# Nanobody variants against the Prp protease of Vallitalea

A helix-borne glutamate, charged yet set beside a patch of hydrophobic side chains, marked the site studied on the ribosomal processing cysteine protease Prp from Vallitalea. All structures here were generated by a model and all effects on binding were predicted from them, with nothing measured.

Target sequence: MIAVNVFTSNEIINGFELSGHAGYSEYGKDIVCAALSVLTINAINSIENFTDDLYDCSTDEQIGYMSFKILDKVSDESHLLLKSMILGIESMIEEYGSDYITLDIKEV

Starting nanobody: EVQLVESGGGVVQPGRSLRLSCAASGFILGVHRMHWVRQAPGKGLEWIGNIGDPDNTDYNPSLKSLVTISRDDSTNTLYLQMNSLRAEDTAIYYCARLAINGPLGELAYWGKGTLVTVSS

The two are predicted to dock like this:
């Protein structure tokens, strides 16, 4: 089980966090974890390469944790990239069911 | 999973205003273009309009002056404001979302609807 929390402020997405083990041993979990990693890493890399937004990204692979937060103003480009990532995650949940991934919104 | 629940319908007098709500769960409403559709008794579906991000709205030209679509992303809720209601606005009102994993442009997720009756 991987829990995805999406953070919003004033209706703007400004970050997210993942928690749970990407390497669970059940069949099919490796595919889901790989897809989730590609979606999140691509969003972060796109924000770094295509925008000037400042962000903080923390990882702890031993506990299966990652957090990403834009520190100041969220550019329109970064907002679109985060929405694109979320749409991809929702597509995975709808395809594979909520047994592997959950998604929640948190106002911060 | 994906659920849409409309509310706020009821009996209302002509000329009055009414605001309908659509509570979304199982997805983040703000990353989707959301639609309102209605069905009057004995009639087909009539598209009212939609809202995308950031507040990009598009309306059925015949209804444009009477309705306003809005949303609150912090509560994951979609709204339809209707003004100057007439008897012909009597219908079941639905909110709907496009498919992600299906045919492009298909409204695949629907609420059960809320009945609005405009009657003196």
């Amino acid at each position: 089980m991987i829990a995805v929390n999406v953070f919003t402020s004033n209706e703007i997405i400004n970050g997210f966090e993942l928690s749970g083990h990407a390497g669970y041993s059940e069949y099919g979990k490796d595919i889901v974890c790989a897809a989730l990693s590609v979606l999140t890493i691509n969003a972060i890399n796109s924000i770094e390469n295509f925008t000037d937004d400042l962000y903080d990204c923390s990882t702890d692979e031993q506990i299966g944790y990652m957090s990403f937060k834009i520190l100041d103003k969220v550019s329109d480009e970064s907002h679109l990239l985060l929405k694109s990532m979320i749409l991809g995650i929702e597509s995975m949940i709808e395809e594979y069911g909520s047994d592997y991934i959950t998604l929640d919104i948190k106002e911060v | 999973e994906v659920q849409l629940v409309e509310s706020g319908g009821g009996v209302v007098q002509p000329g009055r205003s009414l605001r309908l709500s659509c509570a979304a769960s199982g997805f983040i409403l703000g990353v989707h273009r959301m639609h309102w559709v209605r069905q009057a008794p004995g009639k087909g579906l009539e598209w009212i309009g939609n809202i995308g991000d950031p507040d990009n709205t598009d309306y059925n030209p015949s209804l444009k002056s009477l309705v306003t679509i809005s949303r609150d992303d912090s509560t994951n809720t979609l709204y339809l404001q209707m003004n100057s209601l007439r008897a012909e606005d009597t219908a079941i009102y639905y909110c709907a979302r496009l498919a992600i994993n299906g045919p492009l442009g298909e409204l695949a997720y629907w609420g059960k609807g809320t009945l609005v009756t405009v009657s003196s």

Residues were numbered sequentially along each chain, not by an antibody scheme. That glutamate was the target's Glu90. In the starting design, the binder's CDR1 loop met it and the hydrophobic patch, CDR3 lay along the helix around target Glu94, and binder Asp53 in CDR2 formed a salt bridge with target Lys83.

## Round 1: I100R

Arginine replaced the binder's Ile100, a CDR3 residue that rested against target Leu87, Glu90, Ser91 and Glu94. The modelled interaction got weaker, and the starting design remained the running best. The variant could not be placed reliably on the target. Despite the nearby glutamates, a positive charge was apparently a poor trade for isoleucine's nonpolar packing.

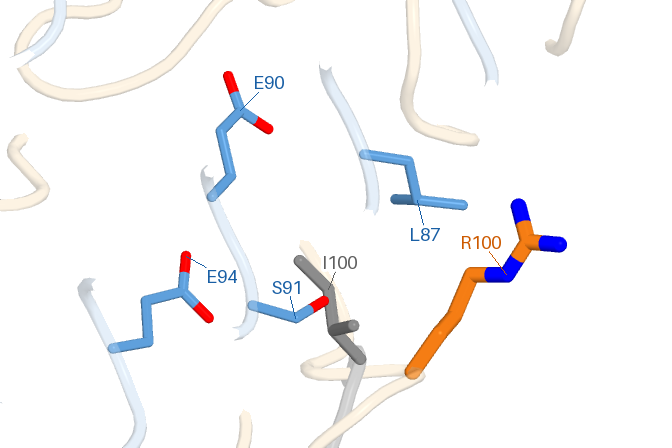
I100R is shown with the old side chain in gray, the new one in orange, and target Leu87, Glu90, Ser91 and Glu94 in blue. Only one of the repeated predictions is pictured each time, with dashes for its possible hydrogen bonds; only those that persist from model to model count as bonds in the text.

## Round 2: G30M

Gly30 in the binder's CDR1, which only grazed target Lys83, became methionine. The variant came out far ahead in the prediction and became the running best. Met30 packed against target Ile13 and Lys83, probably covering nonpolar surface that glycine had left bare. In CDR3, Ile100 and Asn101 also gained backbone hydrogen bonds to target Glu94, and Asn101 settled against that residue.

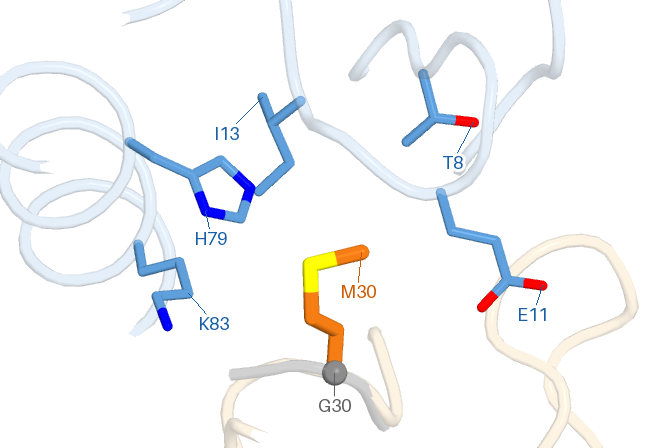
G30M is shown with target Thr8, Glu11, Ile13, His79 and Lys83.

## Round 3: N101R

The binder's Asn101 hydrogen-bonded to both the side chain and the backbone of target Ser91, besides contacting Glu94. Mutating it to arginine was predicted to destabilize the complex greatly, so asparagine stayed. No dependable binding arrangement emerged. A long, charged side chain probably could not reproduce the short amide's close pairing with Ser91.

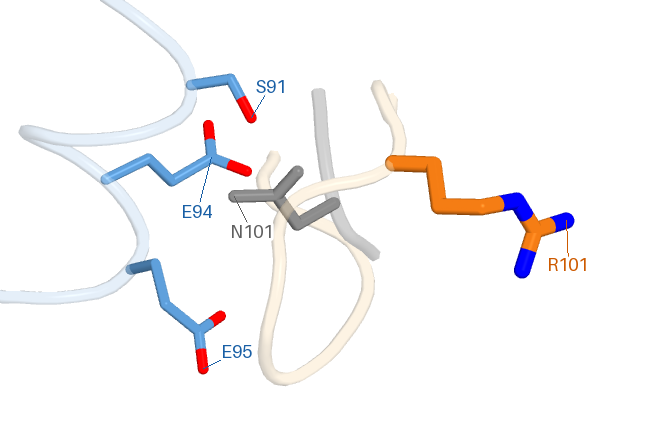
N101R is laid onto the earlier design's pose, beside target Ser91, Glu94 and Glu95.

## Round 4: F27I

Isoleucine took the place of CDR1's Phe27, which made only glancing contact with target Glu90. This variant scored below the running best and was dropped. Ile27 had just as little contact with the glutamate, so the contacts did not explain the loss.

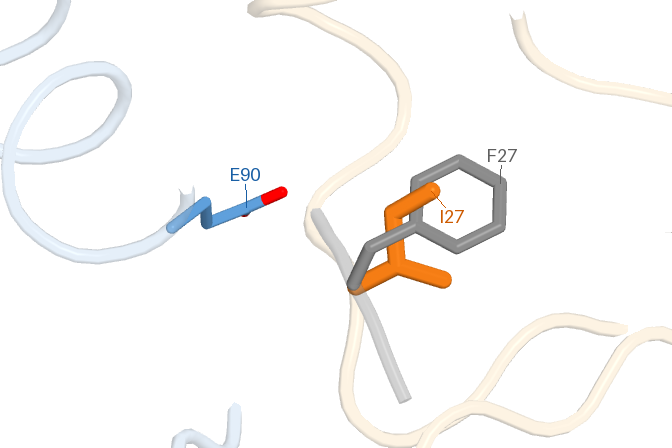
F27I is shown next to target Glu90.

## Round 5: V31M

Val31 of CDR1, nestled against target Lys83 and Ile86, was changed to methionine. The modelled interaction became much weaker, and valine was kept. The variant's position on the target was uncertain, but a plausible reading was that the space against the helix suited a compact side chain and could not take a longer one.

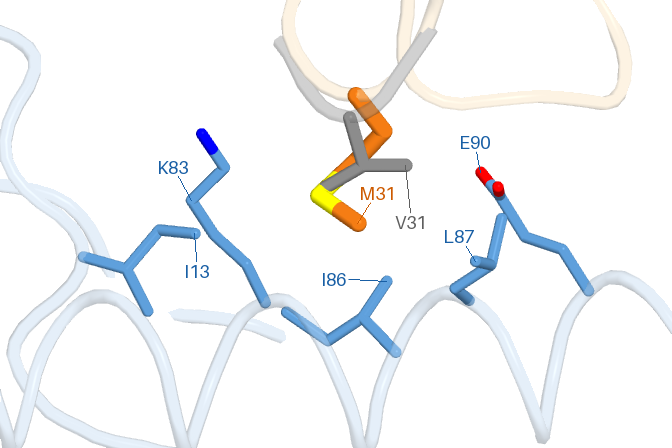
V31M is shown among target Ile13, Lys83, Ile86, Leu87 and Glu90.

## Round 6: I28T

This mutation put threonine at the binder's Ile28, whose side chain sat among target Val6, Ile86, Leu103 and Ile105 while its backbone hydrogen-bonded to Glu90. It came out behind in the prediction and was not retained.

Thr28 kept the backbone bond and added another hydrogen bond to Glu90, but of the hydrophobic patch it held only Ile105. Binder His32 also stopped packing against Glu90, and CDR3 lost its backbone bonds to target Glu94. The extra polar contact seemed too little to repay the lost hydrophobic burial.

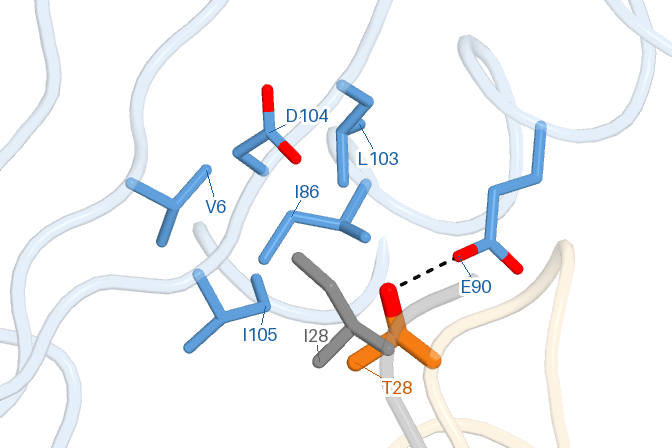
I28T is shown with target Val6, Ile86, Glu90, Leu103 and Ile105.

## Round 7: F27S

The binder's Phe27, still only brushing target Glu90, was mutated to serine. The change was predicted to stabilize the complex greatly, and it joined G30M in the running best.

Ser27 formed a hydrogen bond to Glu90. Elsewhere, binder Val31 reached target Leu87, and framework residues Glu1 and Asp73 gained backbone hydrogen bonds to target Ser98 and Glu11, respectively. A small hydroxyl group likely gave the carboxylate a partner that neither phenylalanine nor isoleucine could supply.

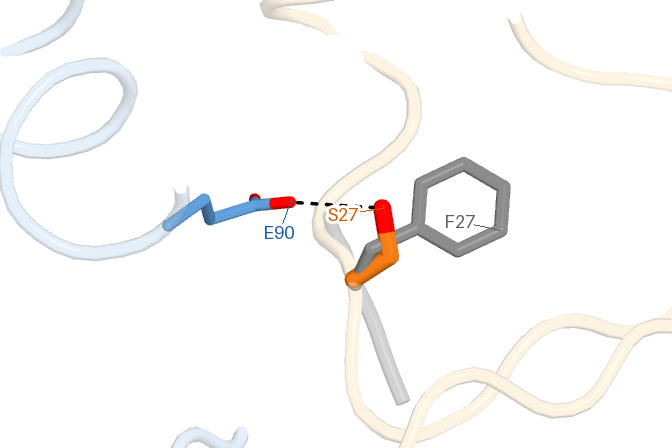
F27S is shown next to target Glu90.

## Round 8: I28L/M30F

Two CDR1 residues changed together: Ile28, in the target's hydrophobic patch, became leucine, and Met30, against target Ile13 and Lys83, became phenylalanine. The pair scored far below the running best and was discarded.

Leu28 kept isoleucine's partners, and Phe30 added target Ile86 and Ile105 to those of methionine. However, binder Val31 lost target Leu87, and binder Asp73 lost its backbone bond to Glu11. The altered shapes may have shifted the loop's seating, though neither mutation could be blamed alone.

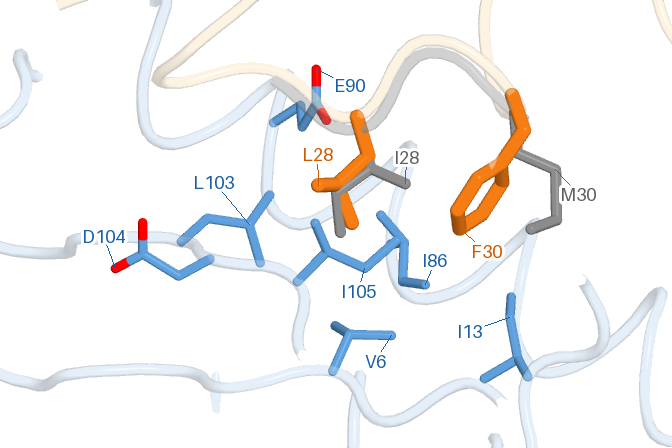
I28L/M30F is shown with target Val6, Ile13, Ile86, Glu90, Leu103 and Ile105.

## Round 9: M30L/I100S

Leucine replaced binder Met30, which touched target Ile13 and Lys83, and serine replaced binder Ile100, which lay along the helix from Leu87 to Glu94. The modelled interaction weakened sharply, and neither mutation was carried forward. No trustworthy pose was obtained. Losing nonpolar packing at position 100 would fit round 1, but the effect of Leu30 could not be separated out.

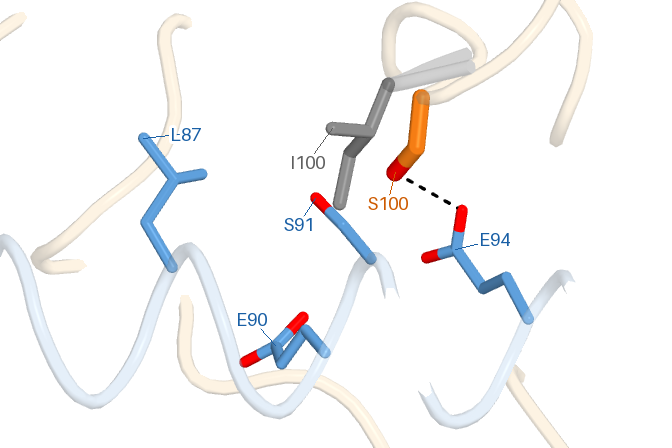
I100S is shown with target Leu87, Glu90, Ser91 and Glu94.

## Round 10: N101S/E106Y

In CDR3, Asn101, the partner of target Ser91 and Glu94, became serine, while Glu106, which had no lasting target contact, became tyrosine. The variant came out far behind in the prediction, leaving the running best unchanged.

Ser101 hydrogen-bonded to Glu94 but no longer to Ser91, and Tyr106 found no steady partner. Binder Glu1 also lost its bond to target Ser98. The missing Ser91 bonds were a likely cause, although the tyrosine may have contributed.

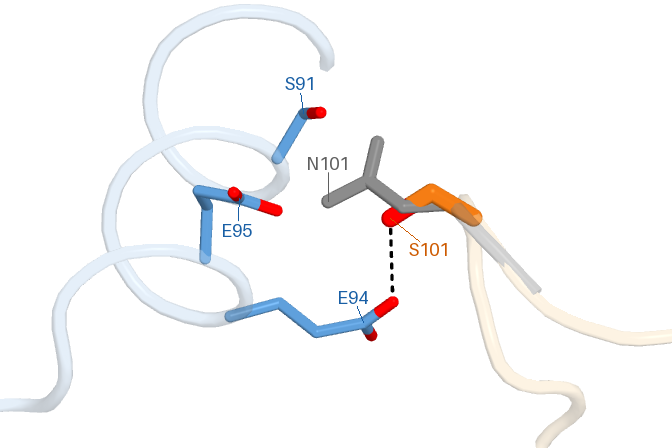
N101S is shown with target Ser91, Glu94 and Glu95.

## Round 11: H32K

His32 of CDR1 both hydrogen-bonded to target Glu90 and leaned against it. Lysine at this position was predicted to destabilize the complex severely, so histidine stayed. The variant had no reliable placement. Although lysine could in principle pair with a glutamate, its flexible chain probably lacked the fit of the flat histidine ring.

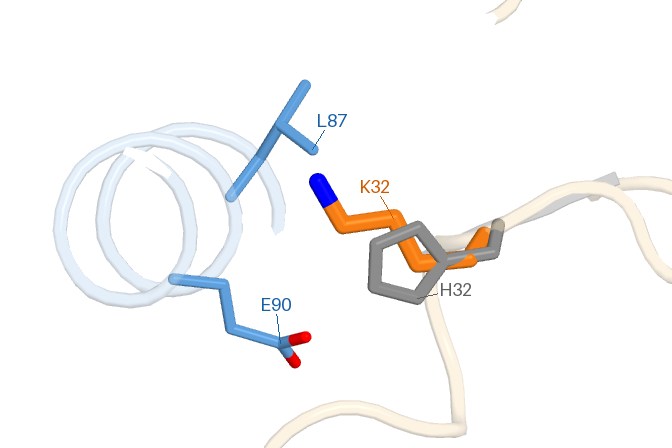
H32K is laid onto the earlier design's pose, near target Leu87 and Glu90.

## Round 12: N101Y

Tyrosine was substituted for binder Asn101, with its hydrogen bonds to target Ser91 and Glu94. The result scored far below the running best and was set aside. Tyr101 lay against target Ser91, Glu94 and Glu95 and kept the backbone bond to Glu94, but the bonds to Ser91 vanished and binder Ile100 lost touch with target Leu87. As with the other replacements here, asparagine's hydrogen-bonding geometry appeared hard to match.

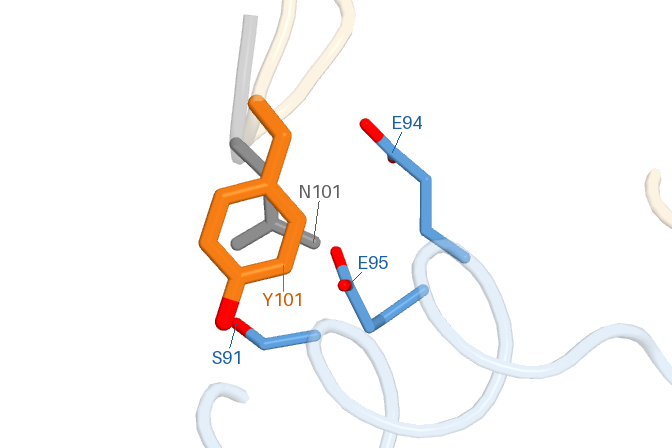
N101Y is shown with target Ser91, Glu94 and Glu95.

## Round 13: L98P/L104G

The binder's Leu98 and Leu104, two CDR3 residues without persistent target contacts, became proline and glycine. The modelled interaction got stronger, and both mutations entered the running best. Neither new residue engaged the target steadily, so contacts offered no explanation. Proline restricts a backbone and glycine frees it, and either or both may have helped the loop adopt its bound shape.

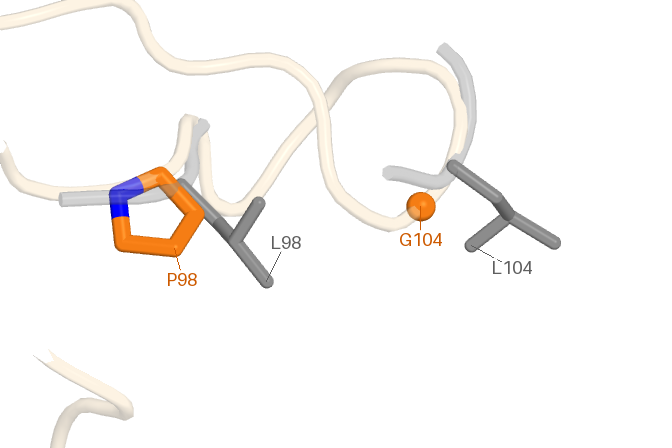
L98P/L104G is shown with no target residue close enough to be drawn.

## Round 14: H32Q

Glutamine replaced binder His32, which packed against target Glu90 and hydrogen-bonded to it. The variant came out behind in the prediction and was not kept. Gln32 preserved the hydrogen bond but not the packing. Binder Asp53 gained packing against target Lys83, while binder Val31 lost Leu87. Together with round 11, this suggested that the ring's shape mattered as well as its polarity.

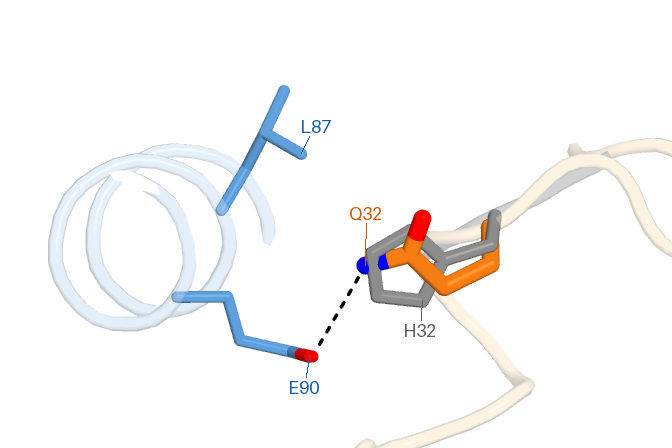
H32Q is shown with target Leu87 and Glu90.

## Round 15: I28K

The binder's Ile28, surrounded by target Val6, Ile86, Leu103 and Ile105, was mutated to lysine. The modelled interaction became far weaker, and the running best stood. No pose was certain enough for contacts to be read. Burying a charge among nonpolar side chains is costly, which would explain why lysine fared poorly where polar threonine had also lost ground.

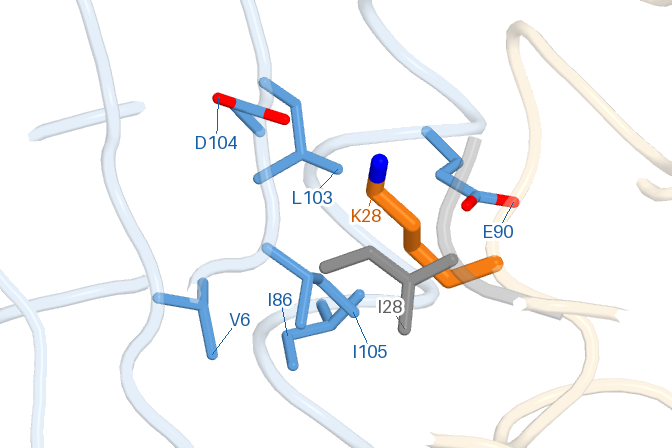
I28K is shown with target Val6, Ile86, Glu90, Leu103 and Ile105.

## Round 16: I100N

Asparagine replaced binder Ile100, which covered target Leu87, Glu90, Ser91 and Glu94. The mutation was predicted to destabilize the complex greatly and was rejected. Asn100 packed only against Leu87 and made a backbone hydrogen bond to Ser91. Its neighbor Asn101 lost its own bonds to Ser91, and binder Glu1 let go of target Ser98. Isoleucine's nonpolar bulk probably both covered the helix and held the adjacent residue in place.

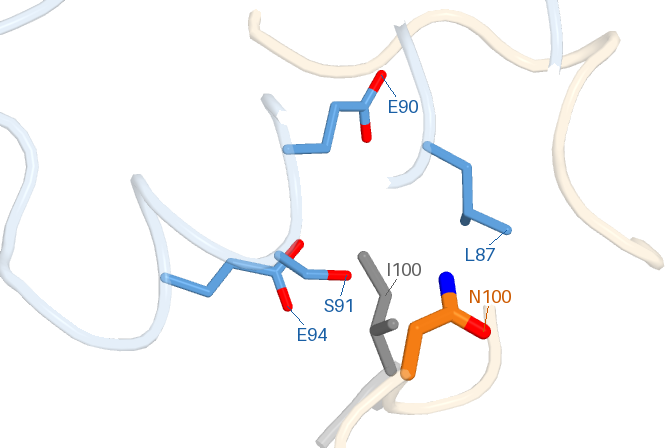
I100N is shown with target Leu87, Glu90, Ser91 and Glu94.

## The best design

The best design overall came from round 13. It carried F27S/G30M/L98P/L104G and scored far above the start, with a confidently predicted interface.

Final sequence: EVQLVESGGGVVQPGRSLRLSCAASGSILMVHRMHWVRQAPGKGLEWIGNIGDPDNTDYNPSLKSLVTISRDDSTNTLYLQMNSLRAEDTAIYYCARPAINGPGGELAYWGKGTLVTVSS

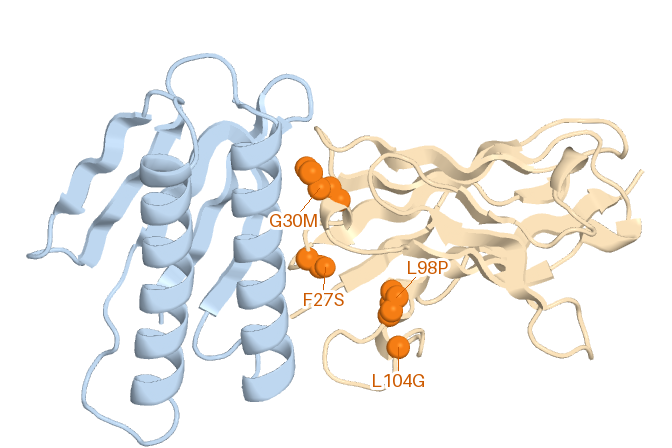
The whole final complex is shown with the target in pale blue, the binder in pale orange, and the side chains that differ from the start as orange spheres.

## What this target wants from a binder

In CDR1, the predictions favored nonpolar side chains of particular shapes: isoleucine at 28 for target Val6, Ile86, Leu103 and Ile105, methionine at 30 for Ile13 and Lys83, and compact valine at 31 against the helix. Beside them, they favored hydrogen-bond partners for target Glu90, namely a small serine at 27 and a histidine ring at 32.

In CDR3, they favored isoleucine at 100 along the helix and asparagine at 101 to bond with target Ser91. Pro98 and Gly104 helped as a pair, presumably indirectly. Binder Arg97 formed salt bridges with target Glu90 and Glu94, binder Tyr109 bonded to Glu94, and binder Asp53 paired with Lys83, though these positions were never varied.

The predictions argued against polar or charged residues at binder positions 28 and 100, a longer side chain at 31, and replacements at 101 that gave up the Ser91 bonds. Even on this glutamate-rich helix, new positive charges at 32, 100 and 101 all lost ground, so fitted packing and well-placed hydrogen bonds appeared to count for more than added opposite charge.